# Walking a nanobody across a rhodanese-domain surface

The target is the rhodanese domain-containing protein from Psittacicella, and the sequence shown may be a single domain of it.

Target sequence: MSRLQQVKTISIQEVTKLLDENANICLFDMRTEDEYIAAHIPGAVHLTAENFHEEAEHFDENTMIIFYCYRGNASKVQALDLMAQGVENVYSMDGGITAWAKEGYQLVTG

Starting binder, a nanobody, with both chains numbered sequentially from their first residue: DVQLVESGGGLVQPGGSLRLSCAASESISNVKGLAWYRQGPGEQRELVAVIIGPHITFYADSVKGRFTISRDNAKNMVYLLMSNLRPEDTAVYYCNRGKNGPWGQGTQVTVSS

Predicted starting complex, target first:
Amino acid sequence: MSRLQQVKTISIQEVTKLLDENANICLFDMRTEDEYIAAHIPGAVHLTAENFHEEAEHFDENTMIIFYCYRGNASKVQALDLMAQGVENVYSMDGGITAWAKEGYQLVTG
Amino acid sequence: DVQLVESGGGLVQPGGSLRLSCAASESISNVKGLAWYRQGPGEQRELVAVIIGPHITFYADSVKGRFTISRDNAKNMVYLLMSNLRPEDTAVYYCNRGKNGPWGQGTQVTVSS
């Protein structure tokens, strides 16, 4: 158990910057499928075991794995789970999609 | 054309355990993701566990905490340790590197009292 590891977080502002730069990131939306379809962050993938498997085929050592949820709490738990398994480049987006929407950043459907 | 051969299925009582094995015909050392799928009677095939690289794992919610996927690259083997089995785990289990096949014959797991 990696009790000495702290969850790594990333701000919504840094995520927008990474998206604008077309950085090597993989952004996962942990909310329900219906919530994802209704509105999600551009480029985000709905988190399922199948979608994680599909995206992971393209990960390299530089890929930043970023989880978000509604308010940023559940995503911290998910990020810590991967860190406990030895994944170092994993982050939870602070504030989740709620903060993203409050700041007026773009959301997409589908 | 990689052949993956599943074995270790059988009849087990609820609460029991089984270990499934998957033998690959070619080296899996360079295969990033390996997964177990299952298909129950009249159901769609679903992914239940994946292992990425040497030990990164992800599970379907229905099996999390009960199933453990692992790999042994030296033996070209993938395993699924299933514990606390339930009747709804009854299915043919397949291993594969992706959802597009080719699929082996699978191994039948039947959980019944």

Every structure and binding outcome described here was computed from predicted interfaces; none has been measured.

## 1. L34F and F58P

The reference, meaning the best design so far, was the starting binder. The first variant changed two of its residues. L34, in the first variable loop (CDR1), only grazed the target's H53. F58, in the second loop (CDR2), lay against the target's L47, A49, F52 and Q78. The replacements were L34F and F58P.

The pair scored far below the reference, which stayed in place. The modelling settled on no dependable arrangement for the variant, so its contacts cannot be compared. A likely reason is that P58 lacked the broad aromatic ring that had covered this greasy patch, though L34F may have contributed.

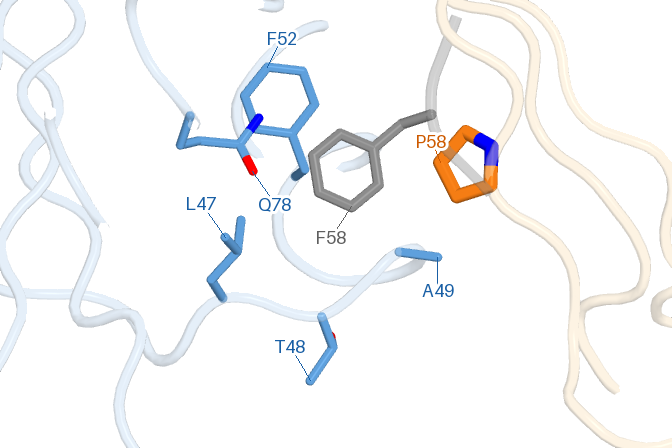
Close-up of F58P, with the old side chain in gray, the new one in orange and the target's L47, T48, A49, F52 and Q78 in blue. Throughout, dashed lines are the polar contacts of just the one model drawn; the text goes by what most predictions agree on, which may be fewer bonds.

## 2. V50Q and Y59N

Both replacements fell in CDR2. V50 packed against the target's H53, and Y59 had only a marginal contact with the target's A49. V50Q exchanged a compact, nonpolar side chain for a longer, polar one, and Y59N exchanged an aromatic ring for a small amide.

The calculation strongly disfavored this variant, and the reference was kept. Again no trustworthy bound pose emerged. Size may be the reason, since Q is longer than V at a point where the side chain lay directly on H53. The two replacements were not separated, however.

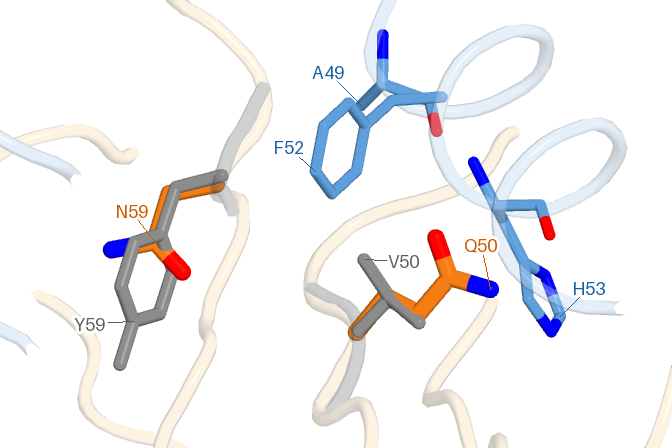
V50Q and Y59N, laid onto the earlier design's pose, near the target's A49, F52 and H53.

## 3. L34G and R97Y

L34 in CDR1 still made its slight contact with the target's H53. R97, in the third loop (CDR3), reached the same H53 through a hydrogen bond made by its own backbone, not by its side chain. L34G removed a side chain altogether, and R97Y replaced a positive charge with an aromatic ring.

In silico, the variant underperformed the reference by a wide margin and was not adopted. Its pose was too uncertain to read contacts from. Every residue has a backbone, so the hydrogen bond at 97 was not ruled out by the new side chain. The loss may instead reflect the bulk removed at 34, but the pair leaves this open.

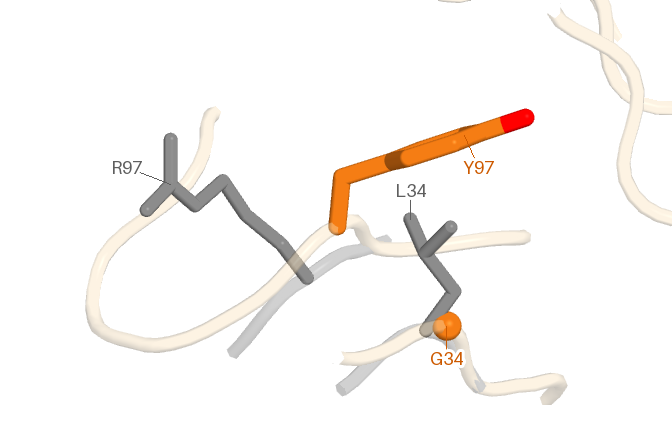
R97Y and L34G, laid onto the earlier design's pose, with no target residue close enough to be drawn.

## 4. S29A

S29 sat in CDR1 and had no lasting contact with the target. S29A was a single replacement that removed a hydroxyl group and changed little else.

It was predicted to be tolerated: the variant scored about level with the reference, which was retained. A29 had no lasting contact with the target either. That fits the flat result, since a small change away from the interface has little to disturb.

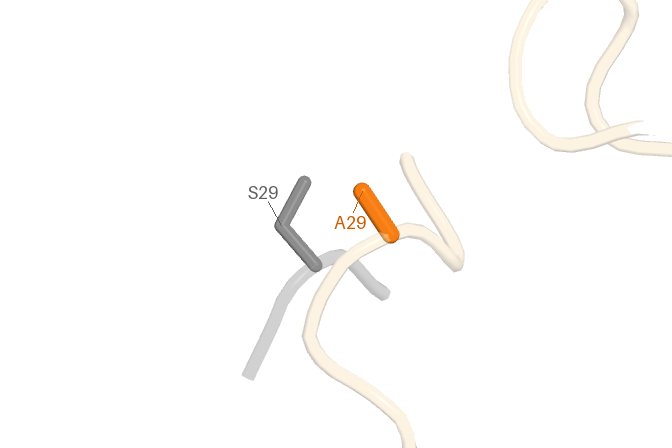
Close-up of S29A, with no target residue close enough to be drawn.

## 5. G33M and I52V

G33 in CDR1 passed close to the target's H53 and E57 with only slight contact. I52 in CDR2 packed against the target's F52 and A56. G33M added a long side chain where there had been none, while I52V trimmed a nonpolar side chain by one carbon.

The combination scored below the reference, a plain loss rather than a severe one, and neither replacement was carried forward. No reliable pose was found for it. Crowding by M33 near H53 and E57 is a reasonable suspicion, but the shortened residue at 52 could also have mattered.

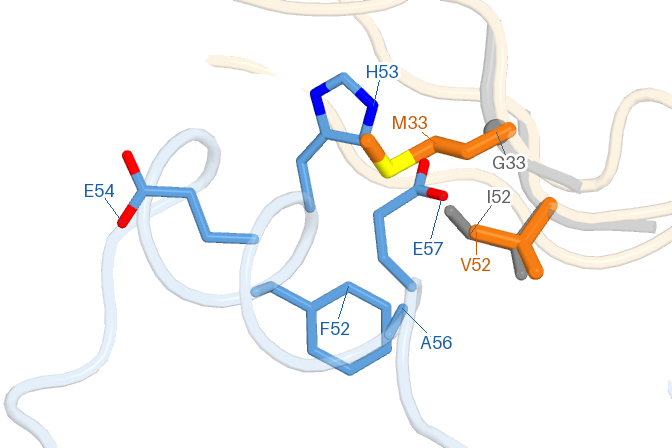
I52V and G33M, laid onto the earlier design's pose, near the target's F52, H53, E54, A56 and E57.

## 6. V31I and G101A

V31 in CDR1 and G101 in CDR3 both lacked steady contact with the target. V31I lengthened a nonpolar side chain slightly, and G101A added a single methyl group.

The variant outperformed the reference in silico and replaced it, so I31 and A101 were both carried forward. Neither new residue gained a steady contact with the target, so the interface does not explain the improvement. An effect within the binder itself, such as a stiffer loop at A101, is possible but not shown. Nor can the gain be assigned to one replacement.

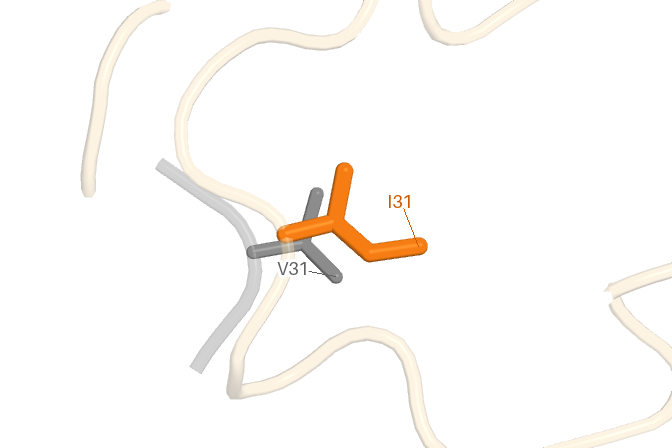
Close-up of V31I, with no target residue close enough to be drawn.

## 7. P54E, Y59S and K99R

Two of these replacements lay in CDR2, where P54 had no steady contact and Y59 only brushed the target's A49. The third lay in CDR3, where K99 formed salt bridges with the target's E50 and E54. P54E introduced a negative charge, Y59S a smaller side chain, and K99R kept the positive charge in a different form.

The calculation favored the variant, and all three replacements entered the new reference. R99 kept its salt bridge with E50 and also packed against it, but the one with E54 was gone. E54 on the binder still lacked a steady contact, and S59 touched A49 as lightly as Y59 had. The closer fit of R99 to E50 may have helped, but the three replacements were never tested apart.

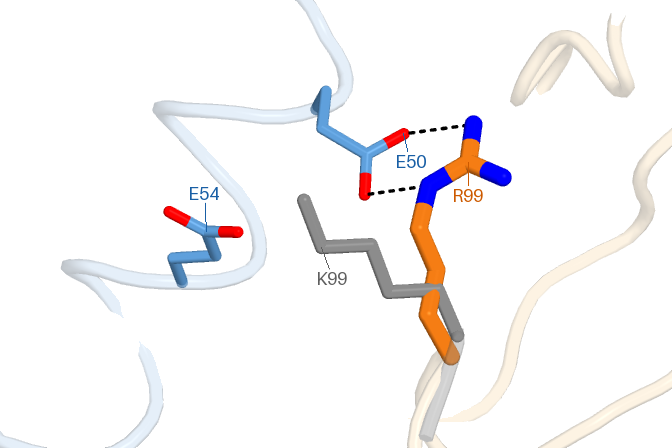
Close-up of K99R near the target's E50 and E54.

## 8. I52T and T57I

In the new reference, I52 packed against the target's H53 and A56. T57, also in CDR2, made two hydrogen bonds to the target's Q85, one from its backbone and one from its side chain. I52T put a polar group in a nonpolar position, and T57I did the reverse.

The pair was predicted to be severely damaging, and the reference stood. The model gave no dependable pose. Mismatched polarity is the likely reason: T52 was less greasy beside A56, and I57 had no side-chain group able to hydrogen-bond with Q85. Which replacement cost more is unknown.

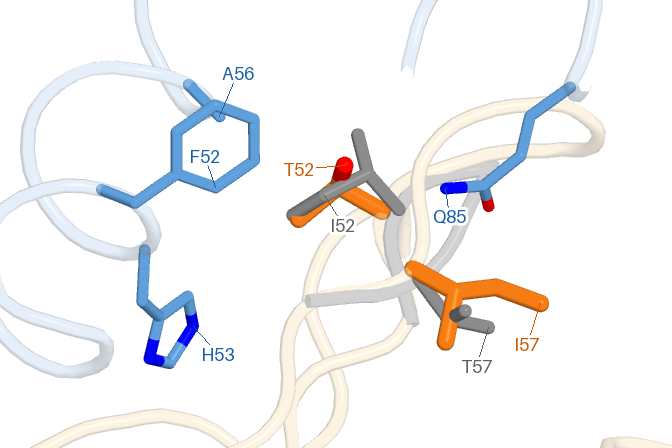
I52T and T57I, laid onto the earlier design's pose, near the target's F52, H53, A56 and Q85.

## 9. G98R

G98 sat in CDR3 and made only glancing contact with the target's H53. G98R, a single replacement, gave this position a long, positively charged side chain.

The variant scored above the reference, and R98 was carried forward. Its direct contact with H53 remained slight, and the neighboring R99 no longer packed against the target's E50, although their salt bridge survived. The listed contacts therefore do not account for the gain. One possibility is longer-range attraction between the added positive charge and the acidic residues on this face of the target.

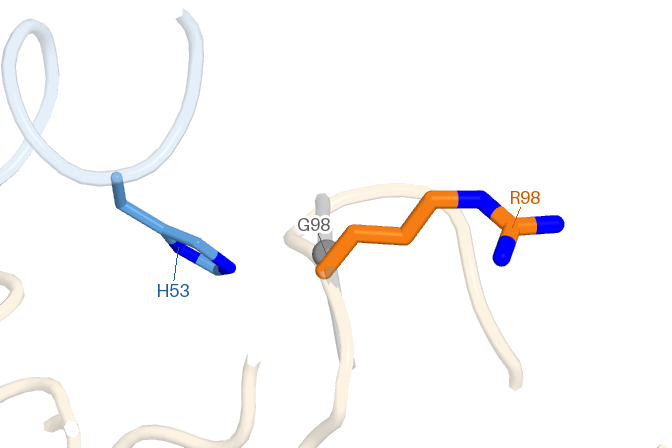
Close-up of G98R near the target's H53.

## 10. K32G and V50S

K32 in CDR1 was well engaged: its side chain hydrogen-bonded to the backbone of the target's A56 and F59 and packed against E57. V50 in CDR2 packed against the target's H53. K32G removed a whole charged side chain, and V50S replaced a nonpolar side chain with a small polar one.

The variant was predicted to be advantageous, and both replacements joined the reference. G32 made no steady contact, and G33 beside it lost a backbone hydrogen bond to E57. S50, however, hydrogen-bonded to H53 while still packing against it. Elsewhere, I52 now packed against the target's F52, and I56 against Q85. A small polar side chain beside H53 may explain part of the gain, but the pair was not split, so K32G may also have contributed.

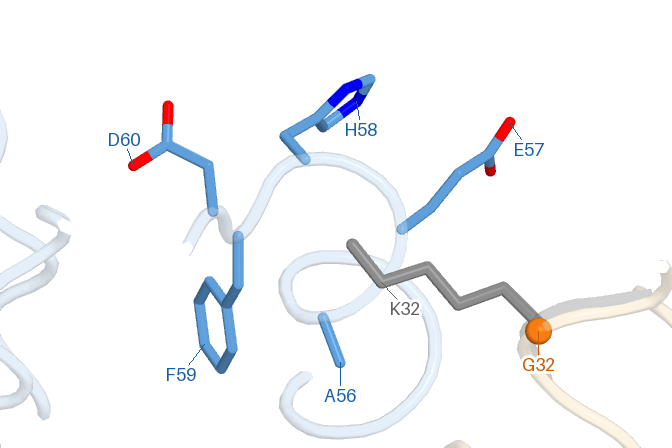
Close-up of K32G near the target's A56, E57, H58, F59 and D60.

## 11. L34F, A35P and I56T

L34 and A35, neighbors in CDR1, each had slight contact with the target's H53. I56 in CDR2 packed against the target's Q85 and V87. L34F enlarged one side chain, A35P introduced a proline, and I56T made a nonpolar contact smaller and more polar.

This variant fell far below the reference, which was unchanged. Its binding arrangement could not be modelled with confidence. Proline restricts the backbone, so P35 may have disturbed the loop, but any of the three replacements could have been responsible.

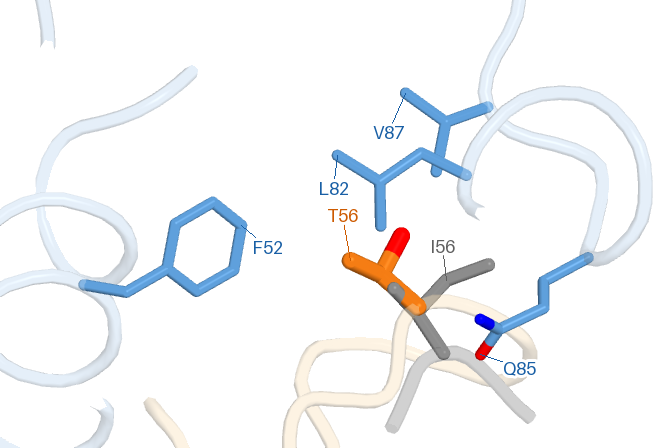
Close-up of I56T near the target's F52, L82, Q85 and V87.

## 12. F58Y

F58 in CDR2 still packed against the target's L47, A49, F52 and Q78. F58Y kept the aromatic ring and added one hydroxyl group.

Small as it looks on paper, the change was predicted to be highly damaging, and F58 was retained. The pose was no longer dependable. As this was a single replacement, the loss belongs to it. The likely reason is that the added polar group was poorly accommodated against a largely nonpolar patch.

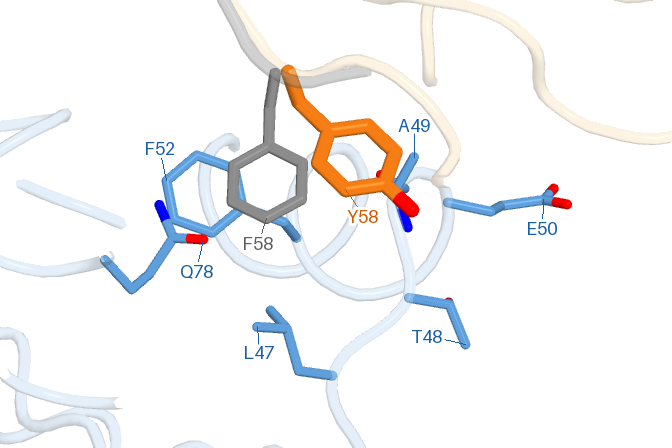
F58Y, laid onto the earlier design's pose, near the target's L47, T48, A49, E50, F52 and Q78.

## 13. G33V and F58Y

Here F58Y was combined with G33V. G33 in CDR1 made slight contact with the target's H53, and F58 held the same four-residue patch as before. G33V added a branched side chain to the glycine position.

The calculation again disfavored the variant by a large margin, and the reference remained. No firm pose was obtained. F58Y alone had already brought a loss of this size, so the added hydroxyl is explanation enough. V33 did not rescue it, and its own effect cannot be read from this result.

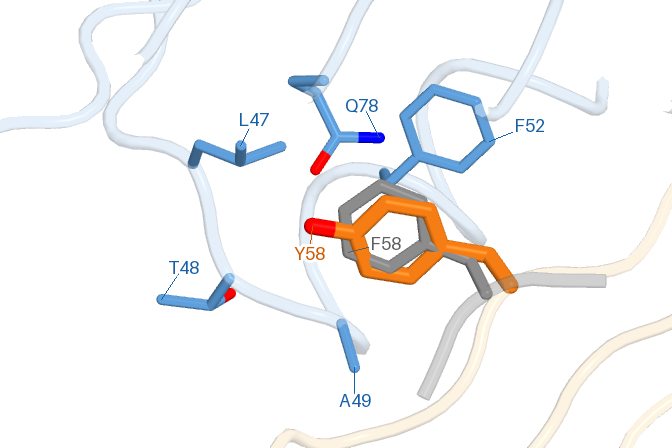
Close-up of F58Y near the target's L47, T48, A49, F52 and Q78.

## 14. S50N and I52T

S50 in CDR2 hydrogen-bonded to the target's H53 and packed against it. Two positions along, I52 packed against the target's F52 and A56. S50N kept a polar side chain but made it larger, and I52T introduced a hydroxyl group into a nonpolar contact.

The pair underperformed the reference heavily in silico and was set aside. Its contacts could not be placed reliably. The loss is consistent with T52 being too polar for its place beside F52 and A56, though the larger N50 may have contributed.

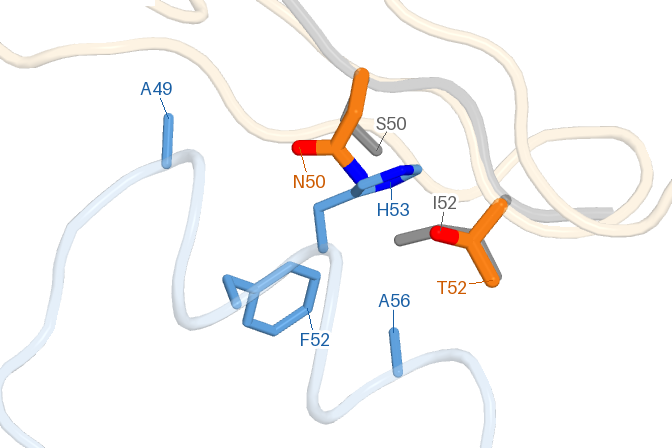
Close-up of S50N and I52T near the target's A49, F52, H53 and A56.

## 15. H55N, I56W and T57S

These three replacements were consecutive in CDR2. H55 lightly touched the target's Q85, I56 packed against Q85 and V87, and T57 hydrogen-bonded to Q85 through both backbone and side chain. H55N and T57S were modest changes, while I56W brought in a large aromatic ring.

The variant scored far below the reference and was not adopted. Here the pose was readable. N55 kept its light touch, and S57 kept both hydrogen bonds. W56 held on to V87, lost Q85, and reached the target's F59 and I65. The bulk of W56 is the natural suspect because the contacts shifted there, but the replacements were not isolated.

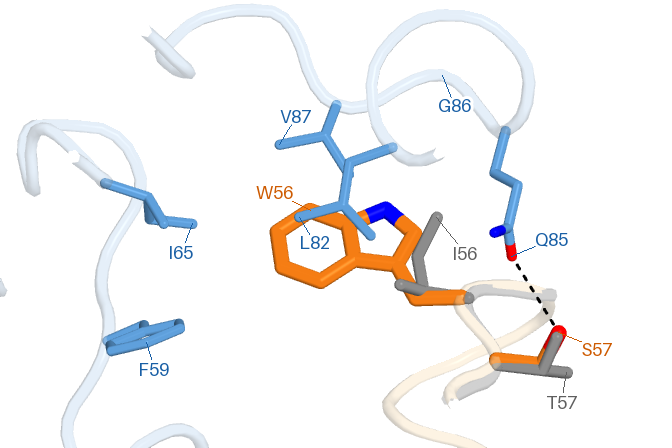
Close-up of I56W and T57S near the target's F59, I65, L82, Q85, G86 and V87.

## 16. F58I and R99K

F58 in CDR2 packed against the target's L47, A49, F52 and Q78, and R99 in CDR3 formed a salt bridge with the target's E50. F58I replaced the ring with a branched nonpolar side chain, and R99K exchanged one positive charge for another.

A large predicted loss followed, and both original residues were kept. I58 still packed against A49 and F52 but no longer reached L47 or Q78. K99 lost the salt bridge, making a backbone hydrogen bond to the target's E54 instead. R98 gained a salt bridge with E57, while I56 lost its contact with Q85. The smaller I58 covering less of the patch may explain some of the loss, with R99K a possible contributor.

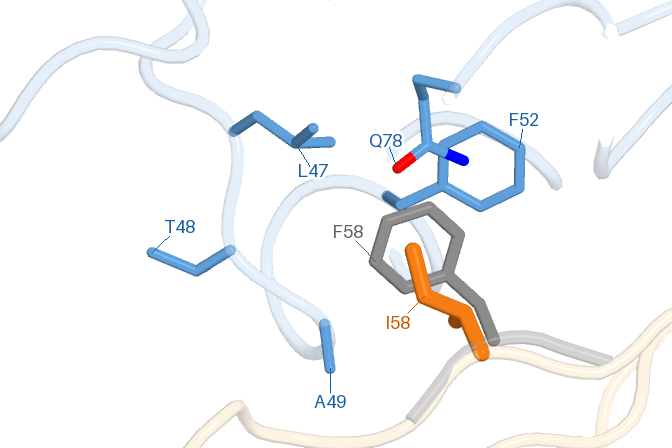
Close-up of F58I near the target's L47, T48, A49, F52 and Q78.

## 17. F58V

F58V was tested alone, in the same CDR2 position and against the same four target residues. It kept the side chain nonpolar but made it much smaller.

The variant scored below the reference, a plain loss, and F58 stayed. V58 packed against the target's A49 and F52 but gave up L47 and Q78. With nothing else altered, the loss can be assigned to this replacement. The likely reason is that V was too small to span the patch that F covered.

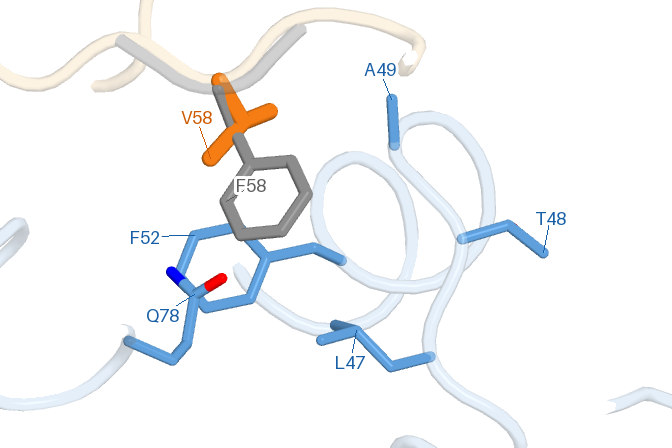
Close-up of F58V near the target's L47, T48, A49, F52 and Q78.

## 18. I52H, F58H and S59L

All three residues belonged to CDR2. I52 packed against the target's F52 and A56, F58 covered its usual patch, and S59 only brushed the target's A49. I52H and F58H put more polar rings into two nonpolar contacts, and S59L put a nonpolar side chain at the edge.

The calculation disfavored this variant strongly, leaving the reference as it was. No convincing pose came out of the modelling. The polarity of H at positions 52 and 58 probably suited their nonpolar surroundings badly, but the share owed to each replacement is unknown.

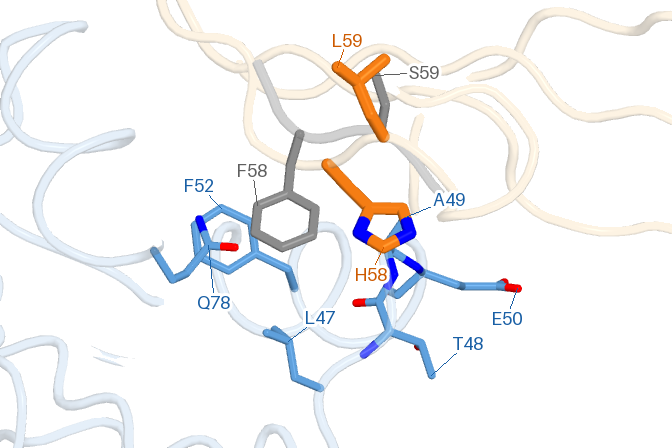
F58H and S59L, laid onto the earlier design's pose, near the target's L47, T48, A49, E50, F52 and Q78.

## 19. I56K

I56 in CDR2 packed against the target's Q85 and V87. I56K, a single replacement, put a long, positively charged side chain in its place.

It was predicted to be severely damaging, and I56 was kept. The variant had no dependable pose. The likely reason is that a charged group was a poor substitute for nonpolar packing against V87.

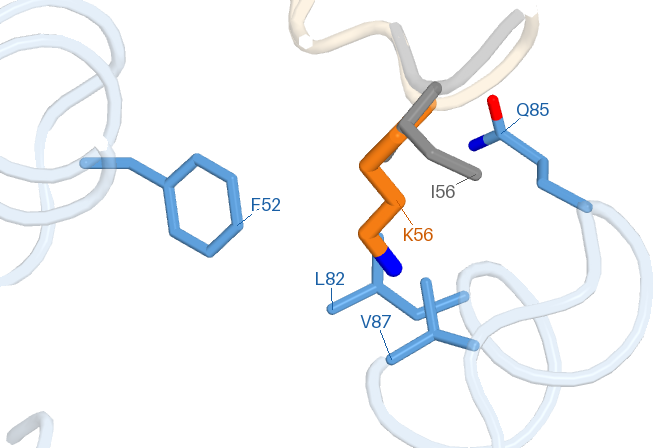
I56K, laid onto the earlier design's pose, near the target's F52, L82, Q85 and V87.

## The final design

The best design overall was the one reached with K32G and V50S. It also carried V31I, P54E, Y59S, G98R, K99R and G101A, and it scored far above the starting binder in silico.

Final binder sequence: DVQLVESGGGLVQPGGSLRLSCAASESISNIGGLAWYRQGPGEQRELVASIIGEHITFSADSVKGRFTISRDNAKNMVYLLMSNLRPEDTAVYYCNRRRNAPWGQGTQVTVSS

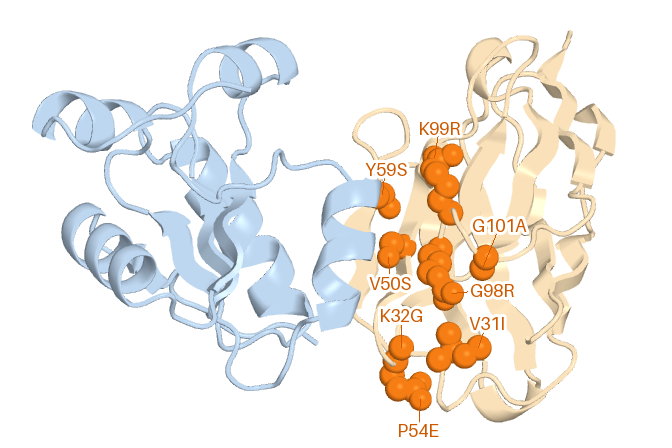
The whole final complex, with the target in pale blue, the binder in pale orange, and the side chains that differ from the start as orange spheres.

## What this target wants from a binder

The predictions favor a nonpolar core in CDR2, and the clearest case is position 58. F suited the patch formed by the target's L47, A49, F52 and Q78. Y and V each lost when tested alone, and P, I and H lost in combinations. The position seems to call for a full-sized aromatic ring without an added polar group.

Position 56 favored I against the target's Q85 and V87. K was clearly disfavored on its own, while T and W did badly in company. I was also the best residue seen at 52, beside the target's F52 and A56; V, T and H all appeared in losing variants, but never alone.

Near the target's H53, a small polar S at position 50 was part of a favored pair, whereas the larger Q and N appeared in losing ones. At 57, a side chain able to hydrogen-bond with the target's Q85 looks sensible. S preserved those bonds, however, and its variant still lost, so they are not sufficient by themselves.

The target's acidic residues appear to welcome positive charge from CDR3. R98 was favored on its own, though its contacts do not show why. R99 kept a salt bridge with E50, but its benefit over K was never isolated. Position 32 adds a caution: K32 made several contacts there, yet a variant without it scored higher, so more contacts did not always mean a better prediction.

The predictions advise against polar or charged side chains in the CDR2 core, and against shrinking F58. More tentatively, they advise against adding bulk at G33 or altering L34, since those changes lost only in combinations. The binder's framework residue L47, which packed against the target's A49, E50 and H53, was never varied, so its importance remains untested.